# Reshaping a minibinder for 6-carboxy-5,6,7,8-tetrahydropterin synthase

The target is a bacterial enzyme, 6-carboxy-5,6,7,8-tetrahydropterin synthase.

Target sequence: MAYRISKEFHFSASHRLDGLPQEHPCGRLHGHNYVVELELSAAADGLDGVGFVRDYGDLAPFRRWLDEEVDHRHLNDLLADRNPSAENLARWLYERWLPRFPELSSVRVSETAKTWAEYRP

The site is rich in histidine, with two short strands bordered by loops and bits of helix. The binder, an 89-residue miniprotein, meets it with its third and fourth helices and its C-terminal tail.

Starting binder: HEELLIKIIIKILLKRMRYMSDDEIMELIKYLLENVPDEYVDVVFDMLHDYFRNGDYSRELYREIMRYLTDFIIDYFNDNDDDFFFYRR

Predicted starting complex, target first:
Amino acid sequence: MAYRISKEFHFSASHRLDGLPQEHPCGRLHGHNYVVELELSAAADGLDGVGFVRDYGDLAPFRRWLDEEVDHRHLNDLLADRNPSAENLARWLYERWLPRFPELSSVRVSETAKTWAEYRP
Amino acid sequence: HEELLIKIIIKILLKRMRYMSDDEIMELIKYLLENVPDEYVDVVFDMLHDYFRNGDYSRELYREIMRYLTDFIIDYFNDNDDDFFFYRR
């Protein structure tokens, strides 16, 4: 892909990670201020008539959906079939939103200022 | 056992919430979280979350409750070990 664009989004949520050692603090209920980065890509001839991979404003449905359905929720309710780790969350967001944004090439999820997980199929 | 007693008290309070206004419910929830022993905060969270997720209350009240609960949990754990915070999953 010759071009990439990205946009960051934020939400807060609680979660619990099962299967950790009893003393591991992340196995207890806790929460994060998450950062999500959507990356959209295009080939060298894949820009639209005004030169965009996609207008950043077109990503507004994702922001509204995060605000309405994910923000301040318990992630274990949303990812019922797997631990809501940053890795699983990144893949879940990618798969859910690829049909709406066909240019989507990766999703990154950050639980802290210094750590990232990325799903790039 | 102290956990069982806490659960019983919370169940009684949840039943009384049917007769309370939304503002009274929010004040009671804040009081519970401010006064429950630290080792039982997750128990209180689980019971409140389950009750309001499945209850007959408005979406607006549920969202207000979840906003308070989530912020409380995030702030609660951020007041702990700073070295751990950077590596927390």

All structures and binding outcomes here come from a prediction model, not from measurement. Each step changes binder residues in the best design so far.

## Step 1: R59I and D71E

Both sit in helix 4. R59 forms a salt bridge with the target's E69, near its like-charged R73, and the binder's D71 hydrogen-bonds to target H72.

The pair is predicted to be harmless, and is not kept. E71 preserves the hydrogen bond, while I59 has no lasting contact. Losing an attraction and a repulsion together may even out.

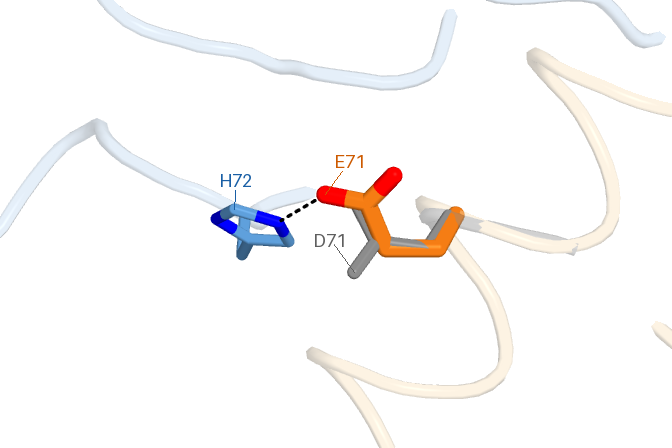
D71E beside target H72, with the old side chain gray, the new one orange and target residues blue. The close-ups each come from a single predicted structure, whose polar contacts are dashed; a bond that most other predictions lack is treated as absent in the text.

## Step 2: M66F and I73F

In helix 4, M66 rests against the target's R73, and I73 against its L29 and H30.

This design ranks lower and is dropped. F73 keeps both neighbors, but F66 leaves R73 and only grazes target H72 and H74. A rigid ring may fit less well than flexible methionine, though either change could be responsible.

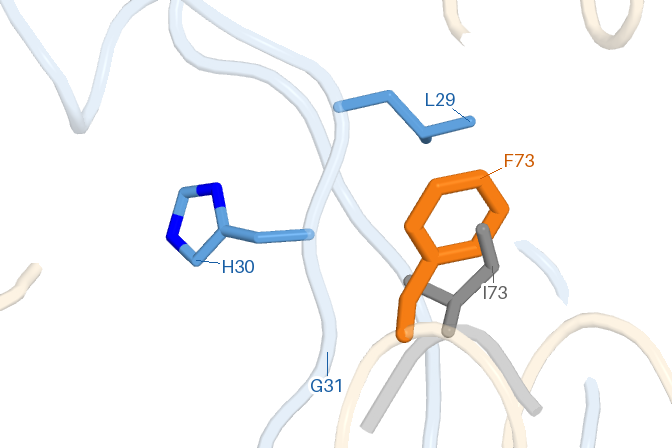
I73F with target L29, H30 and G31.

## Step 3: R63Q, R67N, F86N and R88P

In helix 4, R63 hydrogen-bonds to the backbone of target D67 and E68, and R67 pairs with target D71. In the tail, F86 leans on the target's K114, and R88 on its C26, H30 and H32, also bonding to the G31 backbone.

The set is predicted to be tolerated but is not adopted. N67 loses the salt bridge, N86 leaves K114, and P88 retains only C26. New hydrogen bonds from Q63 to target H72 and R73 may compensate.

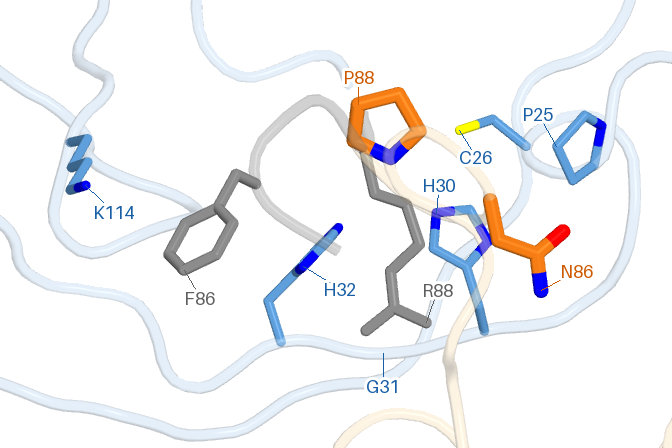
R88P and F86N among target P25, C26, H30, G31, H32 and K114.

## Step 4: T70H and R89K

T70, in helix 4, nestles against target S12, A13 and H72. The terminal R89 forms salt bridges with target E87 and E111, while its backbone hydrogen-bonds to target H15, H30 and H32.

Predicted affinity decreases sharply, and the changes are discarded. The model cannot place this binder reliably, so there are no new contacts to read. Histidine may crowd position 70, or lysine may fail to span two glutamates as arginine's broad guanidinium group can.

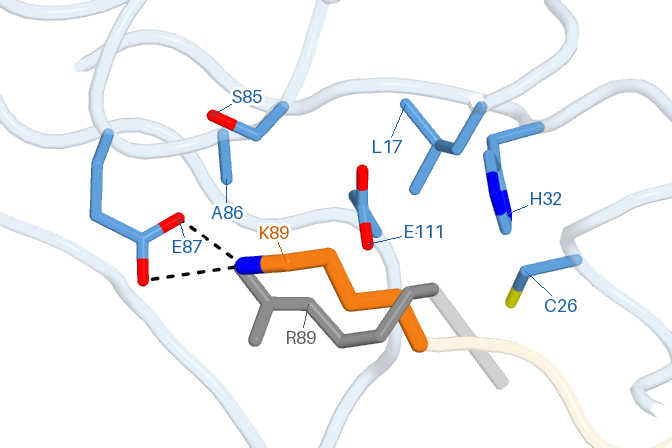
R89K with target C26, H32, E87, E111 and their neighbors.

## Step 5: R59T and I74V

R59 again gives up its partner, target E69. I74, further along helix 4, covers target S12, G31 and H32.

The ranking hardly moves, so the starting design stays. T59 makes no lasting contact, and the smaller V74 still reaches G31 and H32. Neither the E69 salt bridge nor the S12 contact appears essential.

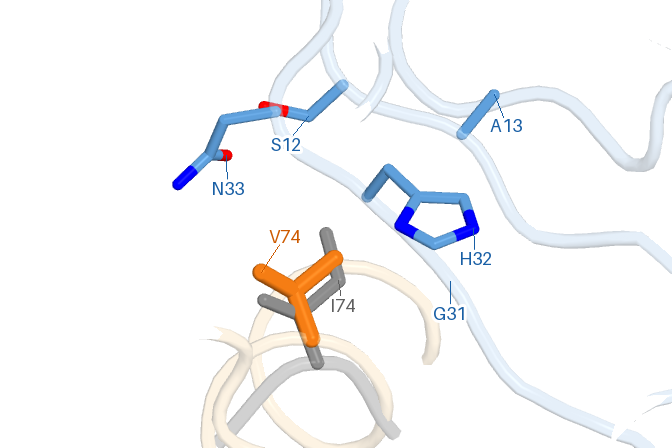
I74V facing target S12, A13, G31, H32 and N33.

## Step 6: F85D and F86E

In the tail, F85 has no regular partner and F86 lies against target K114.

Predicted affinity increases, making this the best design so far. D85 only brushes target T112, and E86 target T115, which explains little. Acids may suit an exposed stretch near a lysine better than two greasy rings do.

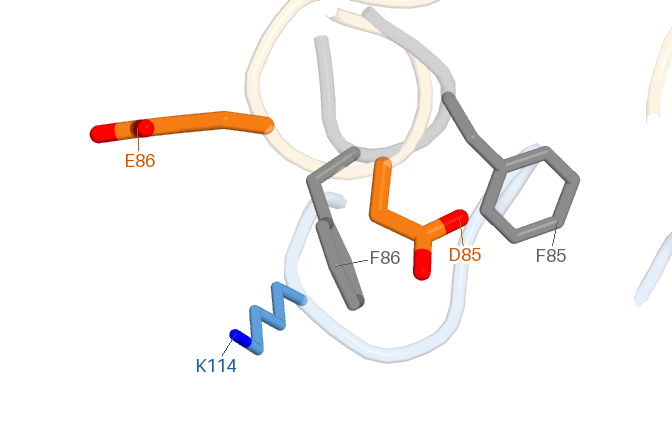
F86E and F85D near target K114.

## Step 7: R59K, T70V, D81Y and R88W

R59 pairs with target E69, and T70 sits on target S12, A13 and H72, bonding to the H72 backbone. In the tail, D81 is free, while R88 touches target H32 and bonds to the G31 backbone.

The combination is predicted to be advantageous, and all four changes carry forward. V70, similar in shape to threonine, keeps the same neighbors without the hydrogen bond. Y81 gains a hydrogen bond to target R28, W88 spreads over target P25, C26 and H30, and K59 has no fixed partner. The added aromatic contact plausibly helps, but no single change can be credited.

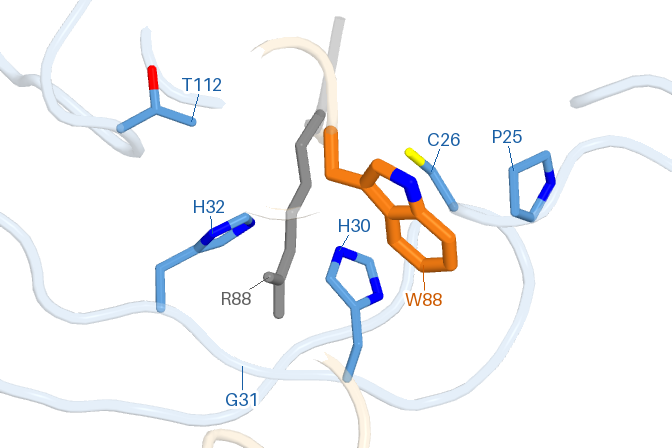
R88W with target P25, C26, H30, G31, H32 and T112.

## Step 8: V36A and D82E

Both residues lie in binder loops, without regular target contact.

These changes are predicted to be harmless and are left behind. The replacements stay clear of the target too, probably explaining the indifference.

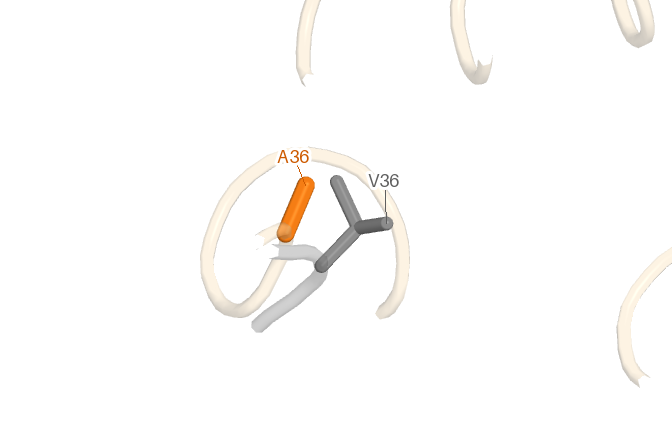
V36A, with no target residue near enough to draw.

## Step 9: R67N and R89I

R67 pairs with target D71 and touches its H72. R89 bridges target E87 and E111, with backbone bonds to target H15 and H32.

By the model, this design is far less likely to bind, and it is dropped. N67 still touches H72, but I89 loses its hold on the target entirely. Since R67N was tolerated within step 3, suspicion falls on R89I: a hydrocarbon side chain offers two carboxylates neither charge nor hydrogen bonds.

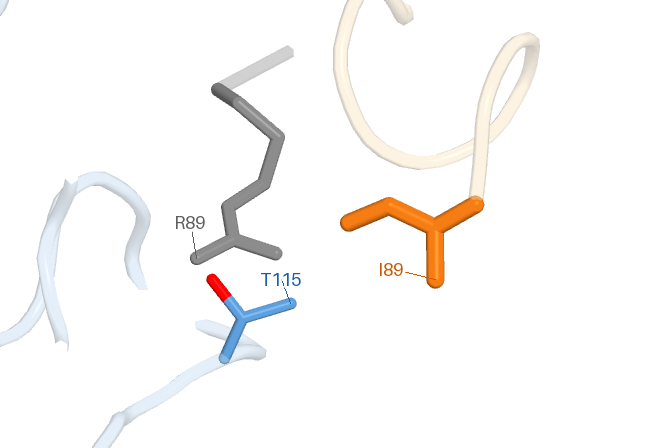
R89I near target T115, with the old binder overlaid on the new pose.

## Step 10: F84Y and W88Y

In the tail, F84 contacts target H30 and H32, and W88 covers target P25, C26 and H30.

The design ranks about level and is not kept. Y84 adds hydrogen bonds to target H32 and the G31 backbone, while both rings leave H30. The gains and losses may cancel.

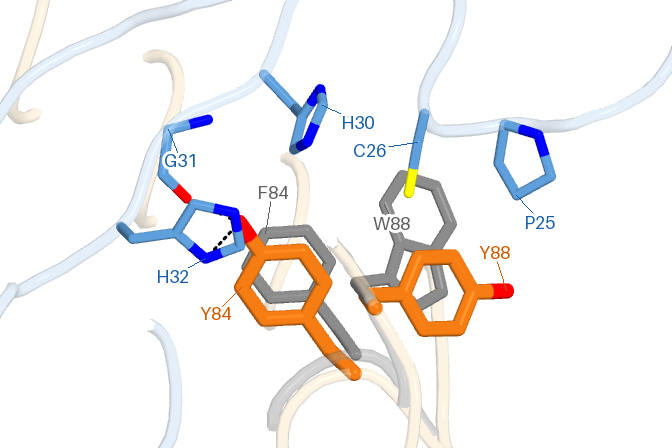
W88Y and F84Y beside target P25, C26, H30, G31 and H32.

## Step 11: M66H and F77Y

M66 lies against target R73. F77, late in helix 4, rests on target R28, L29 and H30.

Together they are predicted to be harmful, so neither stays. Y77 keeps H30 and bonds to the L29 backbone, while H66 leaves R73 and just skims target H72. As in step 2, a ring at 66 accompanies a decline, which hints that methionine fits better.

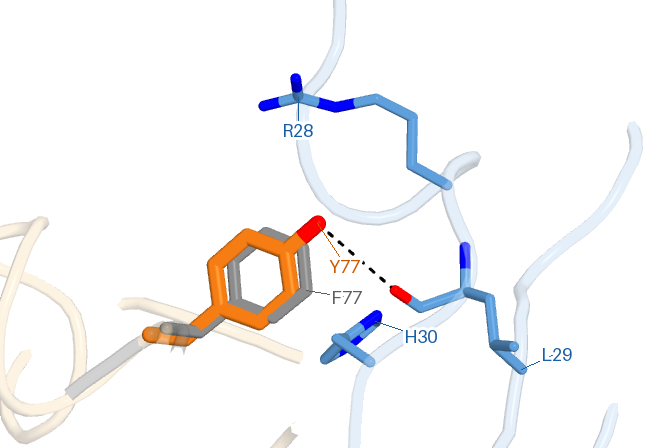
F77Y with target R28, L29 and H30.

## Step 12: I6F, F77Q, F84Y and E86D

I6, in helix 1, is off the interface. F77 covers target R28 through H30, F84 touches target H30 and H32, and E86 by now forms a salt bridge with target K114.

Predicted affinity is essentially unchanged, and the set is passed over. F6 remains uninvolved, and D86 keeps the salt bridge. Q77 and Y84 both bond to the target's G31 backbone, perhaps making up for lost packing.

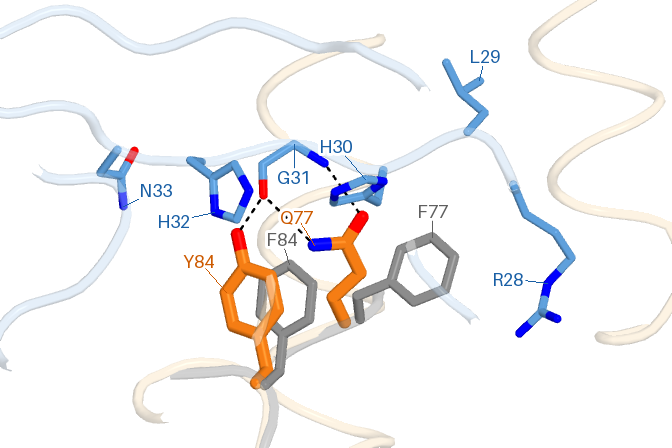
F77Q and F84Y along target R28 through N33.

## Step 13: R63K and F77N

R63 bonds to the backbone of target D67 and E68, and F77 sits on target R28, L29 and H30.

The model finds this design about as likely to bind, and it is not adopted. K63 only grazes E68. N77, like glutamine before it, touches H30 and bonds to the target's G31 backbone, suggesting that an amide can stand in for the ring.

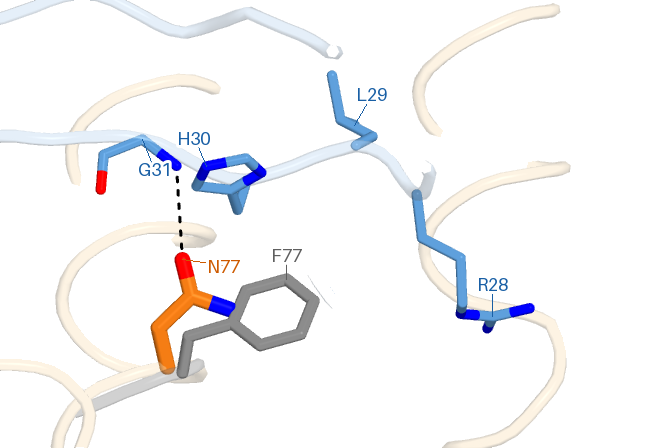
F77N beside target R28, L29, H30 and G31.

## Step 14: D71G and I73Q

The binder's D71 hydrogen-bonds to target H72, and I73 lies on target L29 and H30.

These changes are predicted to be damaging and are discarded. G71 loses H72, and glycine tends to loosen helices. Q73 keeps its neighbors but puts a polar group against leucine. Either could account for the decline.

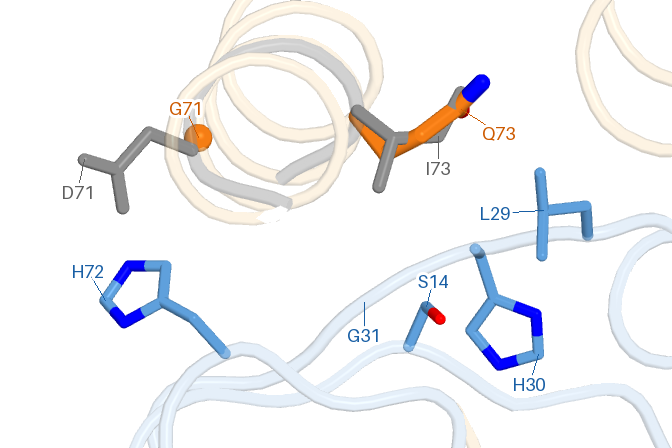
I73Q and D71G with target S14, L29, H30, G31 and H72.

## Step 15: I12G and N78R

Neither I12, in helix 1, nor N78, in helix 4, has a regular target contact.

This design ranks higher and becomes the best so far. G12 stays away from the target, and R78 only brushes its N33. Elsewhere, binder D38 and D42 gain contacts with target R28, so a small shift in pose may help, but the cause is unclear.

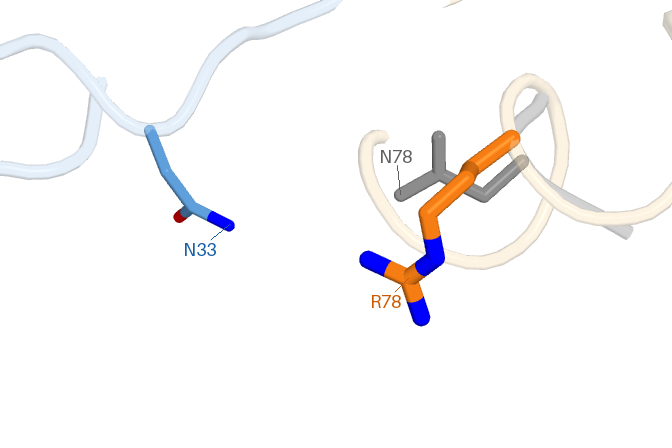
N78R near target N33.

## Step 16: K11A and E39Q

K11, in helix 1, has no target partner. E39, in the loop before helix 3, lightly touches target R28.

The pair is predicted to be tolerated, without displacing the best design so far. A11 stays out of contact, and Q39 bonds to R28 through its backbone, which needs no particular side chain.

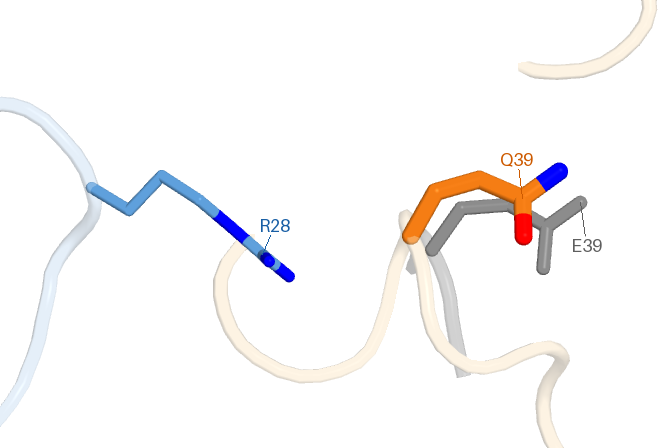
E39Q next to target R28.

## What this target wants

The best design overall comes from step 15 and ranks far higher than the start, with a confidently predicted interface. It carries I12G, R59K, T70V, N78R, D81Y, F85D, F86E and R88W.

Final binder: HEELLIKIIIKGLLKRMRYMSDDEIMELIKYLLENVPDEYVDVVFDMLHDYFRNGDYSKELYREIMRYLVDFIIDYFRDNYDDFDEYWR

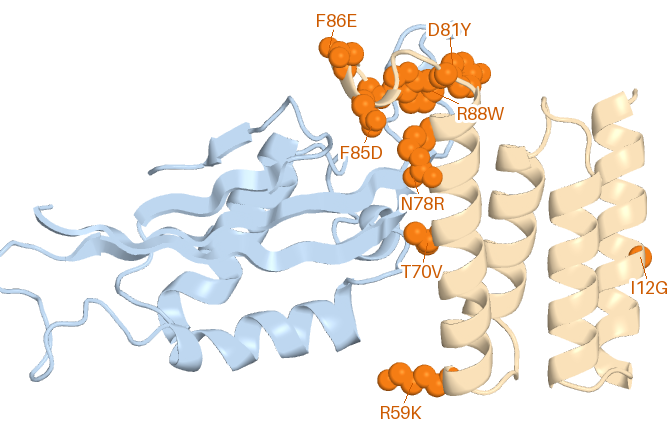
The final complex, with the target pale blue, the binder pale orange and side chains that differ from the start as orange spheres.

The predictions favor keeping the terminal arginine, R89, between the target's E87 and E111. Both designs that replace it fare far worse, although each carries a second change.

Along helix 4, they favor methionine at 66 against target R73, a compact side chain at 70 against target S12 and A13, an acid at 71 for target H72, and branched hydrophobic residues at 73 and 74 over target H30 to H32. In the tail, they favor acids at 85 and 86 near target K114, tyrosine at 81 for target R28, and an aromatic at 88 over target P25 and C26. These preferences all come from grouped changes.

Helix 3 is untested, but in the final model its D42, D46 and R53 pair with target R28, R16 and D77, while F45 covers target L29.

Binder positions 59 and 63 look flexible, and 77 accepts amides. The predictions argue against replacing R89 and, more tentatively, against rings at 66, histidine at 70, glycine at 71, and phenylalanine or glutamine at 73.